Substitutions in a minibinder against a Mor transcription activator domain-containing protein

The target was a Mor transcription activator domain-containing protein with the sequence: MKEIRSQQIRRRNNMLSELAELIVEAFVRNGIPREKAVPESEEVAFQLHRRWAGLTFVFPVKDDLARKRLELHILQRYDGSNADKLVQEFGISEGLIYEIVRKHRRQRKDQMTLFDPAA

The starting binder had the sequence: SREERRRMLRDVAEVILEVIARYLFPPGDQAVAERMLREARRRLRRRGLDTLDDLVEFAIDVLEDFQRALARAAR

The two are predicted to dock like this:
Amino acid sequence: MKEIRSQQIRRRNNMLSELAELIVEAFVRNGIPREKAVPESEEVAFQLHRRWAGLTFVFPVKDDLARKRLELHILQRYDGSNADKLVQEFGISEGLIYEIVRKHRRQRKDQMTLFDPAA
Amino acid sequence: SREERRRMLRDVAEVILEVIARYLFPPGDQAVAERMLREARRRLRRRGLDTLDDLVEFAIDVLEDFQRALARAAR
Repeated sequence: MKEIRSQQIRRRNNMLSELAELIVEAFVRNGIPREKAVPESEEVAFQLHRRWAGLTFVFPVKDDLARKRLELHILQRYDGSNADKLVQEFGISEGLIYEIVRKHRRQRKDQMTLFDPAA
Repeated sequence: SREERRRMLRDVAEVILEVIARYLFPPGDQAVAERMLREARRRLRRRGLDTLDDLVEFAIDVLEDFQRALARAAR
């Protein structure tokens, strides 16, 4: 069962990679320049990944360490204007990025109040 | 043109269907995969695909159906 589940996950990831590649070829076959076809096929594959593998699988509630690692990466990488890139890189919603940033900002204020009341 | 876009999106949808079926149903489940593909192709022929959003919505509907079939087979 655990090996079958891991095999299914690996097959999903391979499927999404192949989808992106083959969709590019279908676009090019129909006259779309490759440089335009690549981002469009990646968007289609990304939407399929998000909807099928889903928020339910990619971010399981019981995996707190994976969630905390994700939050740290987002906080280190977010610069105020790159949420779209982070959505693509980490496969999460833009809303979740803003929630992570907002939560951290609130937590930081609470800590600053304890140590530096003038700030 | 519009007719070229519709033909293109239908061509892309066919690619998506073939890849999904090949990856979700291993060779031993060919009868289920063939039935699911046949049903999905019938829906594709009835469905107008004019935008990428239409294509994604179609593919999601098919994925959900295939995922349910996969869950039943896993029991």

All structures were predicted, and every judgment of binding was computed from them rather than measured.

The first design carried R5Y+D11E. On binder helix 1, R5 had no stable contact with the target, while D11 formed a salt bridge with target R29 and a hydrogen bond to target N30. Predicted affinity was about the same, and the starting binder remained the working design. E11 reproduced both interactions, suggesting that either carboxylate could reach these partners, and Y5 found no lasting contact.

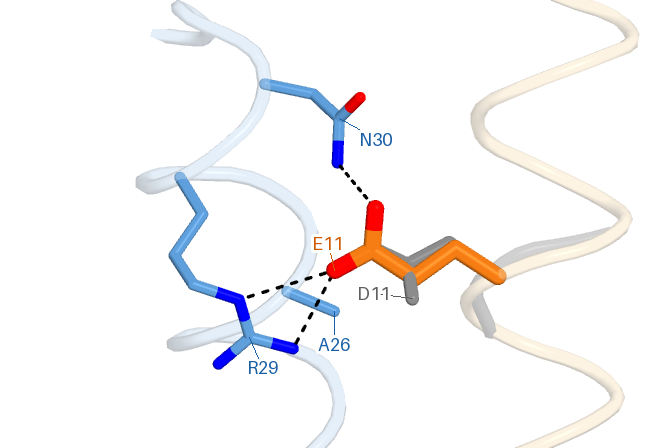
D11E beside target A26, R29 and N30 (blue), with the old side chain (gray) overlaid on the pose of the new one (orange). These views use one predicted model apiece and draw its polar contacts as dashes; some don't hold up in repeat predictions, and the text doesn't count them.

In R5Y+M8A, the same tyrosine was paired with a shortening of binder M8, which had rested against target F27, N30 and I32. This design ranked better and became the working design. The binder shifted, A8 stayed against F27 and N30, and Y5 now packed against target F27 and hydrogen-bonded to target E40. Binder L9 also reached F27, and binder L24 met target F57 and F59. Since Y5 had been idle alongside methionine, the smaller alanine probably allowed a pose in which the ring could engage.

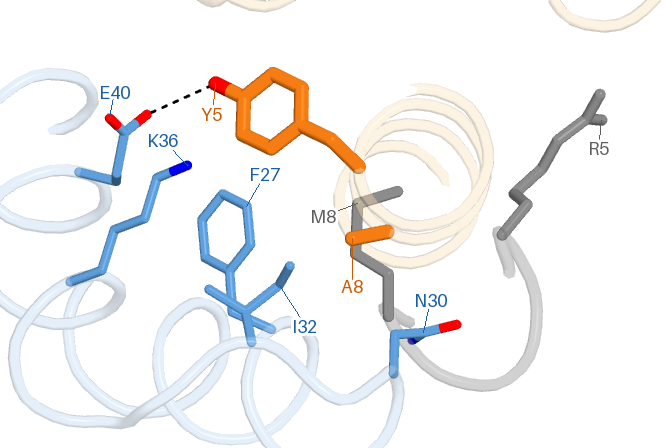
R5Y+M8A with target F27, N30, I32, K36 and E40.

D11E+I16V altered the binder's partner for target R29 and N30, along with an isoleucine lying against target L19 and I23. The ranking hardly moved, and neither substitution was kept. E11 touched N30 without the earlier polar bonds, and V16 reached only L19. These losses were apparently tolerable.

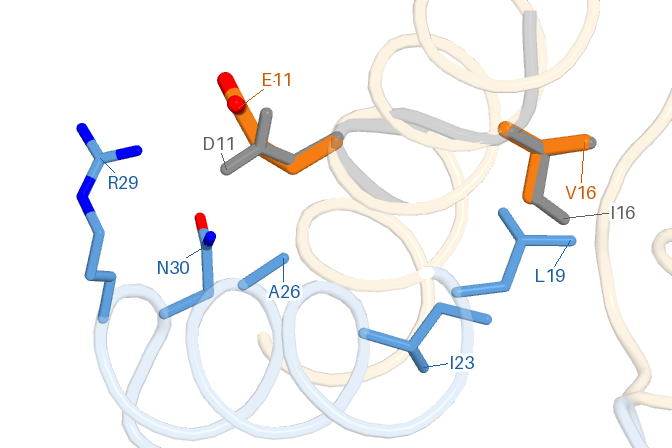
D11E+I16V with target L19, I23, A26, R29 and N30.

On binder helix 3, E64Q+L70F replaced residues that touched target L55 and P60, respectively. The modelled interface was about as good as before, so the working design stood. Q64 only grazed L55 and F70 had no consistent partner, suggesting that these peripheral contacts contributed little.

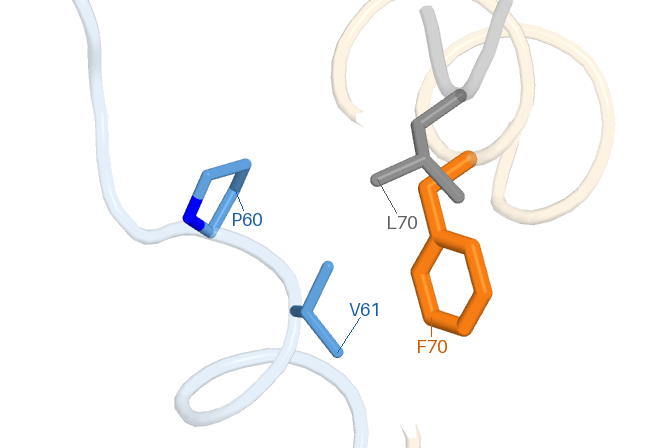
L70F with target P60 and V61.

Next came L24E+I60V+L63R+A74N. Binder L24 had contacted target F57 and F59, binder I60 target L48, R51 and L55, and binder L63 target W52, while binder A74 brushed target S93. Predicted affinity stayed level, and the set was not adopted. E24 and N74 made no stable contacts, and V60 retained only R51. R63 still lay against W52, as arginine can against an aromatic ring, and binder I20 gained contact with that tryptophan, perhaps offsetting the losses.

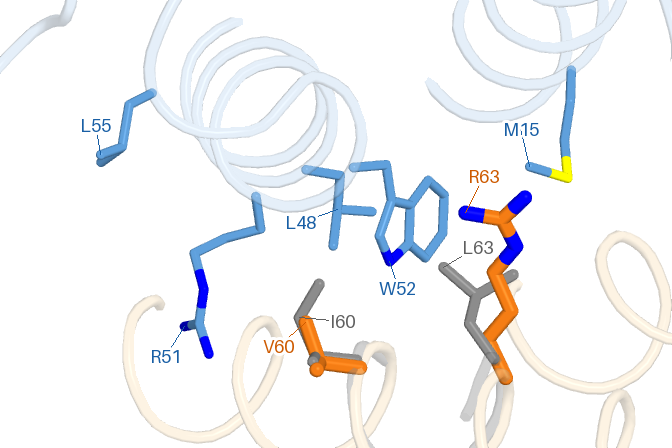
I60V+L63R with target M15, L48, R51, W52 and L55.

Y5R+L52I+I60V+A74N repeated two of those substitutions. It also replaced binder Y5, which engaged target F27 and E40, and binder L52, which touched target E40, E43 and V44. Predicted affinity fell, and the design was discarded. R5 disengaged, I52 kept only V44, and V60 again kept only target R51. Because I60V and A74N had been tolerated in another combination, positions 5 and 52 were the likelier causes, though neither was isolated.

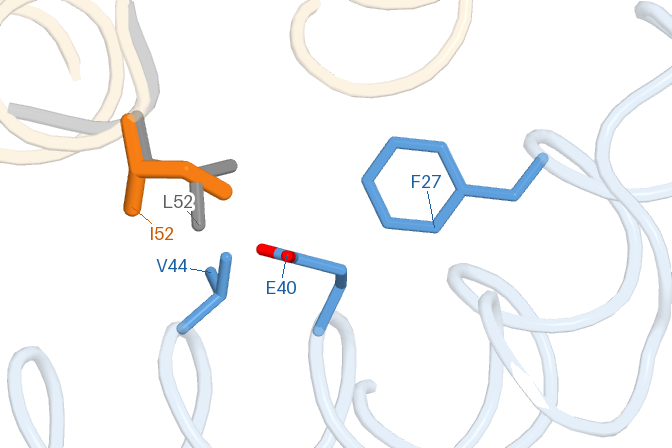
L52I with target F27, E40 and V44.

Y5E+V12I exchanged the same tyrosine for an acid and enlarged binder V12, which sat against target I23 and F27. The pair ranked worse and was dropped. I12 kept both partners, but E5 had none, and in the shifted pose binder L9 and L24 lost their aromatic contacts. Removing the ring and placing a negative charge near target E40 plausibly contributed, as might the added bulk at position 12.

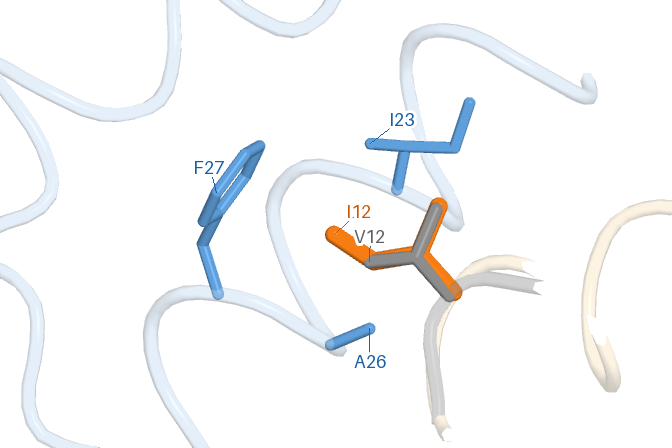
V12I with target I23, A26 and F27.

D11Y+R22L+V56L+Q67W replaced two salt-bridging binder residues, D11 (paired with target R29) and R22 (paired with target E18). Binder V56 had touched target V44 and Q47, and binder Q67 target F57. The modelled interface deteriorated sharply, and nothing was retained. Y11 hydrogen-bonded to R29, L22 met target L65 and K68, L56 kept its partners, and W67 added target L55. However, both salt bridges were gone and the binder moved, separating its I16 from target L19 and its Y23 from target R11 and N14. The new packing apparently could not compensate for this disturbance of helix 1.

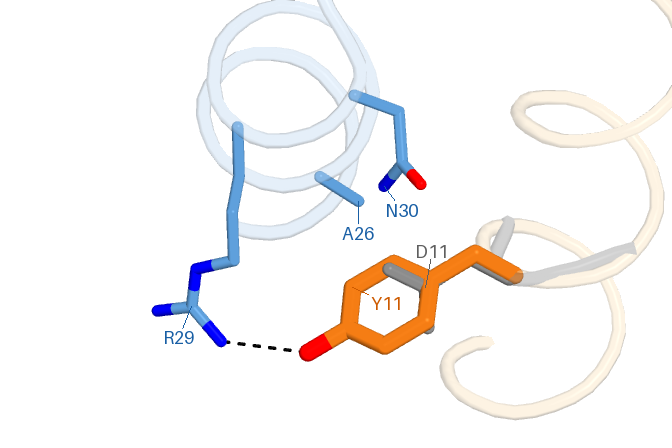
D11Y with target A26, R29 and N30.

R7S+I60Y changed binder R7, in marginal contact with target N30, and binder I60, nestled against target L48, R51 and L55. The combination was expected to hurt binding and was set aside. S7 gained a hydrogen bond to N30, but Y60 lost L48, and binder V56 lost target V44. The tyrosine may have fitted this site less well than a branched aliphatic side chain.

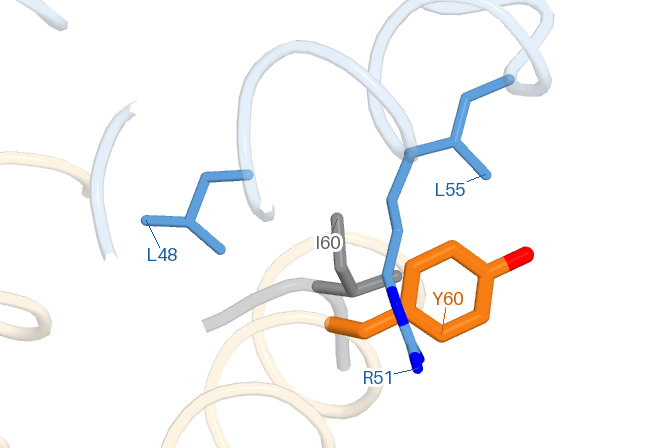
I60Y with target L48, R51 and L55.

E4Q+D11E+V12A+I20V lay entirely on binder helix 1. E4 had skimmed target N30 and G31, and I20 target M15, whereas D11 bonded to target R29 and N30, and V12 contacted target I23 and F27. Predicted affinity rose, and all four substitutions entered the working design. E11 preserved both polar bonds and added packing against target A26, A12 kept both hydrophobic partners, and Q4 and V20 remained marginal. A smaller residue at 12 and a longer acid at 11 may have seated the helix more comfortably. The contacts did not clearly explain the gain, however, and D11E had brought none in earlier combinations.

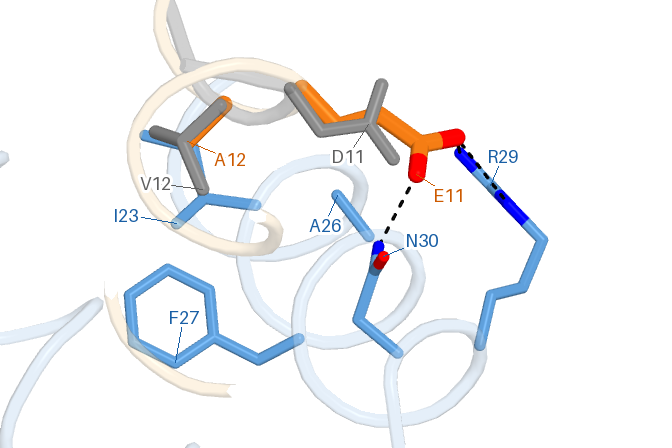
D11E+V12A with target I23, A26, F27, R29 and N30.

I16V+D50T trimmed the binder isoleucine facing target L19 and I23 and changed a loop residue with no regular partner. The design ranked about level and was not carried forward. V16 again lost I23, and T50 stayed uninvolved. Elsewhere, binder L24 touched target F59 and binder Q67 hydrogen-bonded to the backbone of target T56, possibly balancing the loss.

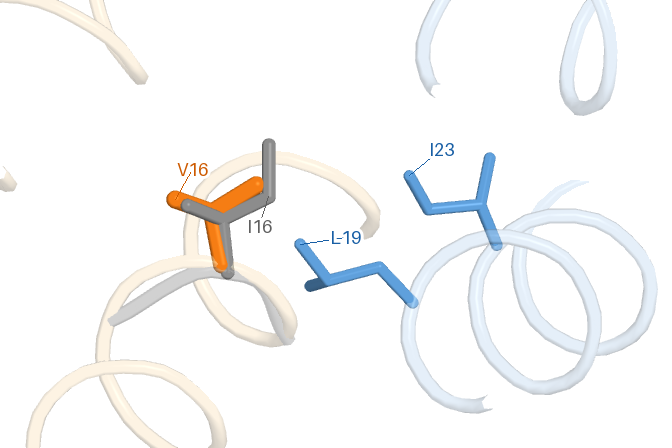
I16V with target L19 and I23.

In A31E+V56I, binder A31 on helix 2 had no persistent contact, while V56 lay against target V44 and Q47. There was no appreciable change in predicted affinity, and the working design was retained. E31 remained free and I56 kept the same partners, so the extra methyl group seemed to be accommodated, although a salt bridge between binder E57 and target R51 disappeared.

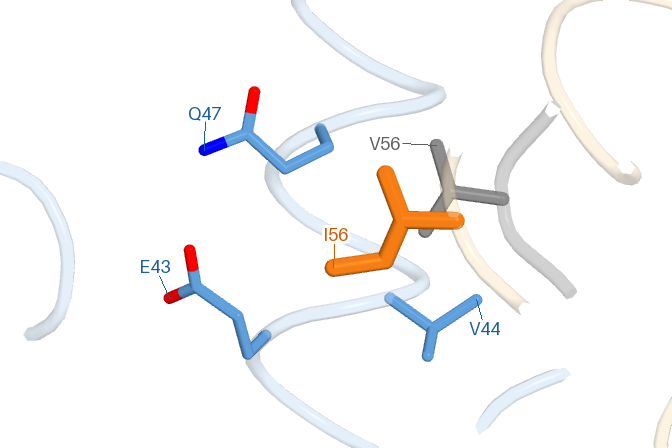
V56I with target E43, V44 and Q47.

Y5R+A12S+Y23L+L24V removed both tyrosines from binder helix 1. Y5 had contacted target F27, I32 and E40, and Y23 had packed against target N14 and M15 while hydrogen-bonding to target E18. Binder A12 faced target I23 and F27, and L24 had no stable partner. This design ranked far worse and was rejected. No reliable pose was obtained, so new contacts could not be assigned. Losing an aromatic anchor near each end of the helix was a plausible cause, perhaps compounded by a polar serine at a hydrophobic site.

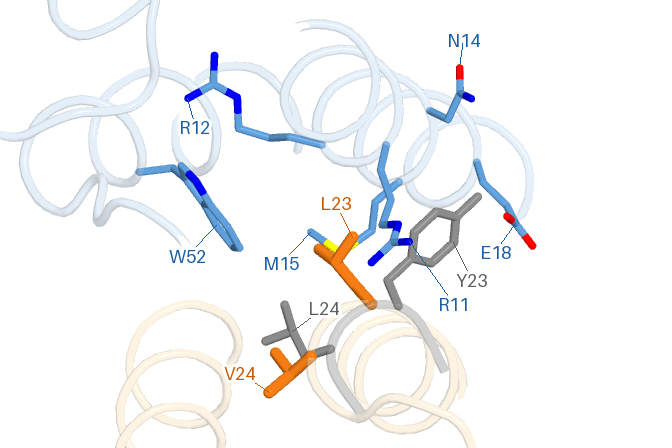
Y23L+L24V superimposed on the earlier pose, with target R11, N14, M15, E18 and W52.

A8R+I16M put longer side chains at binder A8, which touched target F27 and N30, and I16, which touched target L19 and I23. Predicted affinity dropped steeply, and the pair was discarded. Here too the binder's placement was uncertain. A large, charged arginine probably did not fit where alanine had approached the target closely, although a contribution from M16 could not be excluded.

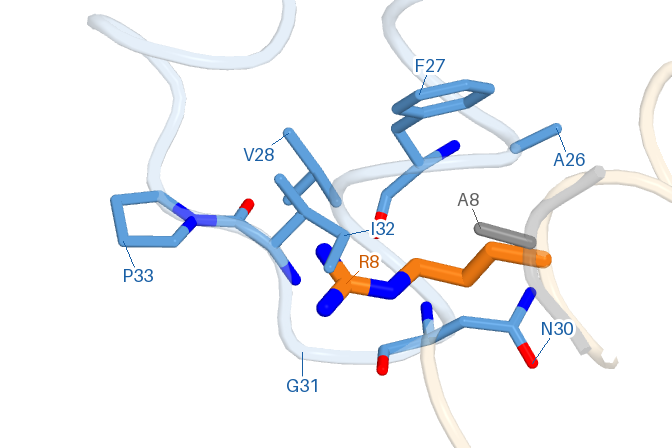
A8R superimposed on the earlier pose, with target A26, F27, N30, G31 and I32.

E11D+I16V shortened both the binder acid contacting target A26, R29 and N30 and the isoleucine contacting target L19 and I23. The ranking was essentially unchanged, and E11 and I16 were kept. D11 held the polar bonds but lost A26, V16 lost I23, and binder A12 lost target F27. This argued against the length of the acid being decisive by itself.

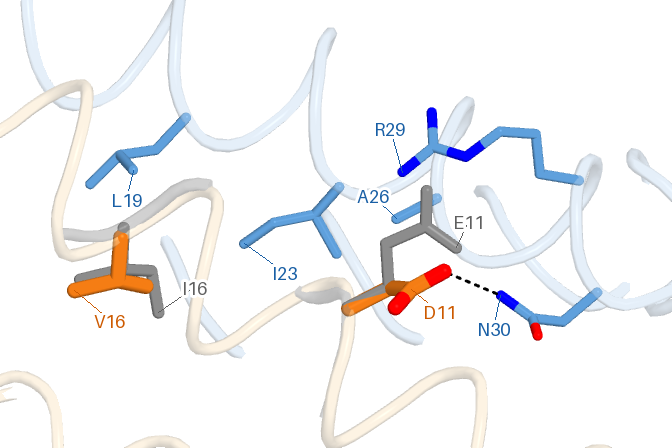
E11D+I16V with target L19, I23, A26, R29 and N30.

E11Y+V15M+Y23N+I60D replaced that acid together with binder V15 (against target L22), Y23 (against target N14, M15 and E18) and I60 (against target L48 and R51). The modelled interface deteriorated greatly, and the design was dropped. In a shifted pose, binder M15 still met L22, but Y11 lacked the salt bridge to target R29 and N23 touched only target M15. D60 paired with R51 and hydrogen-bonded to target W52, while losing L48, and binder E57 lost its own bridge to R51. The new polar bonds probably did not repay the lost packing and the cost of partly burying a charge.

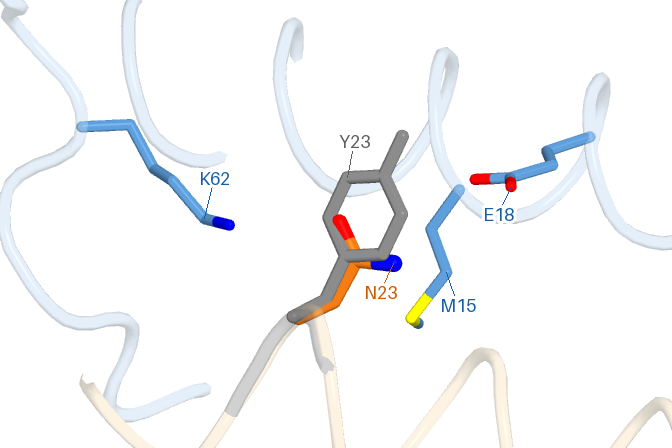
Y23N with target M15, E18 and K62.

E11L+I16L+Y23Q+I60Y changed binder positions 11, 23 and 60 from the same starting contacts, plus the isoleucine against target L19 and I23. It ranked worse and was not adopted. L11 packed against target A26 and R29 without polar bonds, and L16 reached only L19. Q23 touched target M15 and made a backbone hydrogen bond to target R11, but lost target N14 and E18. Y60 hydrogen-bonded to the backbone of target G54 yet again missed target L48. Several modest losses may have added up.

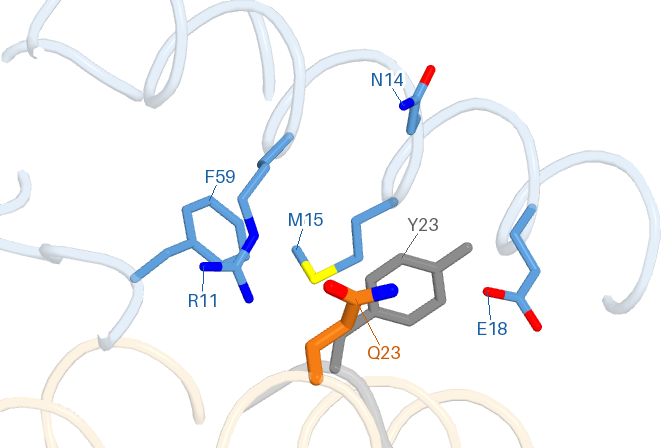
Y23Q with target R11, N14, M15, E18 and F59.

The best design overall carried E4Q+R5Y+M8A+D11E+V12A+I20V, ranked far better than the starting binder and had a confidently predicted interface. Its sequence was: SREQYRRALREAAEVILEVVARYLFPPGDQAVAERMLREARRRLRRRGLDTLDDLVEFAIDVLEDFQRALARAAR

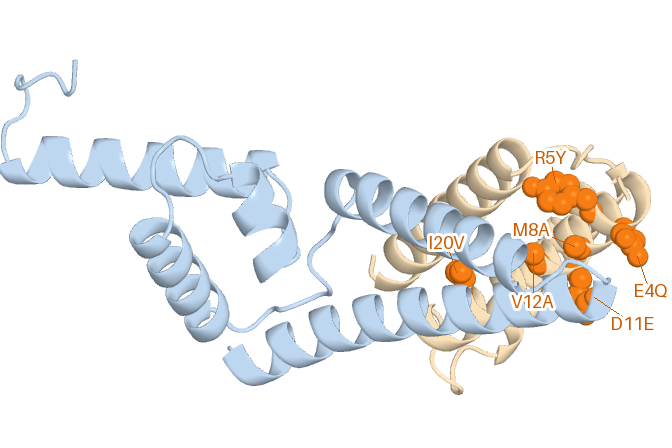
The final complex, with the target in pale blue, the binder in pale orange and side chains that differ from the start as orange spheres.

Taken together, the predictions favored a binder that engaged this target through helices 1 and 3, although substitutions were always combined and individual preferences remain inferences. On helix 1, they favored tyrosine at position 5 against target F27, I32 and E40, small residues at 8 and 12 beside target F27, and a second tyrosine at 23 against target N14, M15 and E18. Between these, aliphatic residues at 15, 16 and 19 covered target L19, L22 and I23, with valine tolerated at 16. Either acid at 11 and arginine at 22 supplied flanking salt bridges to target R29 and E18.

On helix 3, the favored arrangement placed binder L52, V56, A59 and I60 along target V44 and L48, with binder E57 near target R51, a leucine or arginine at 63 against target W52, and binder Q67 against target F57. Binder positions 24, 31, 50, 64, 70 and 74 appeared tolerant. The predictions disfavored designs that removed either tyrosine, put a bulky residue at 8, replaced the charges at 11 or 22 with hydrophobic or aromatic side chains, or placed tyrosine or aspartate at 60.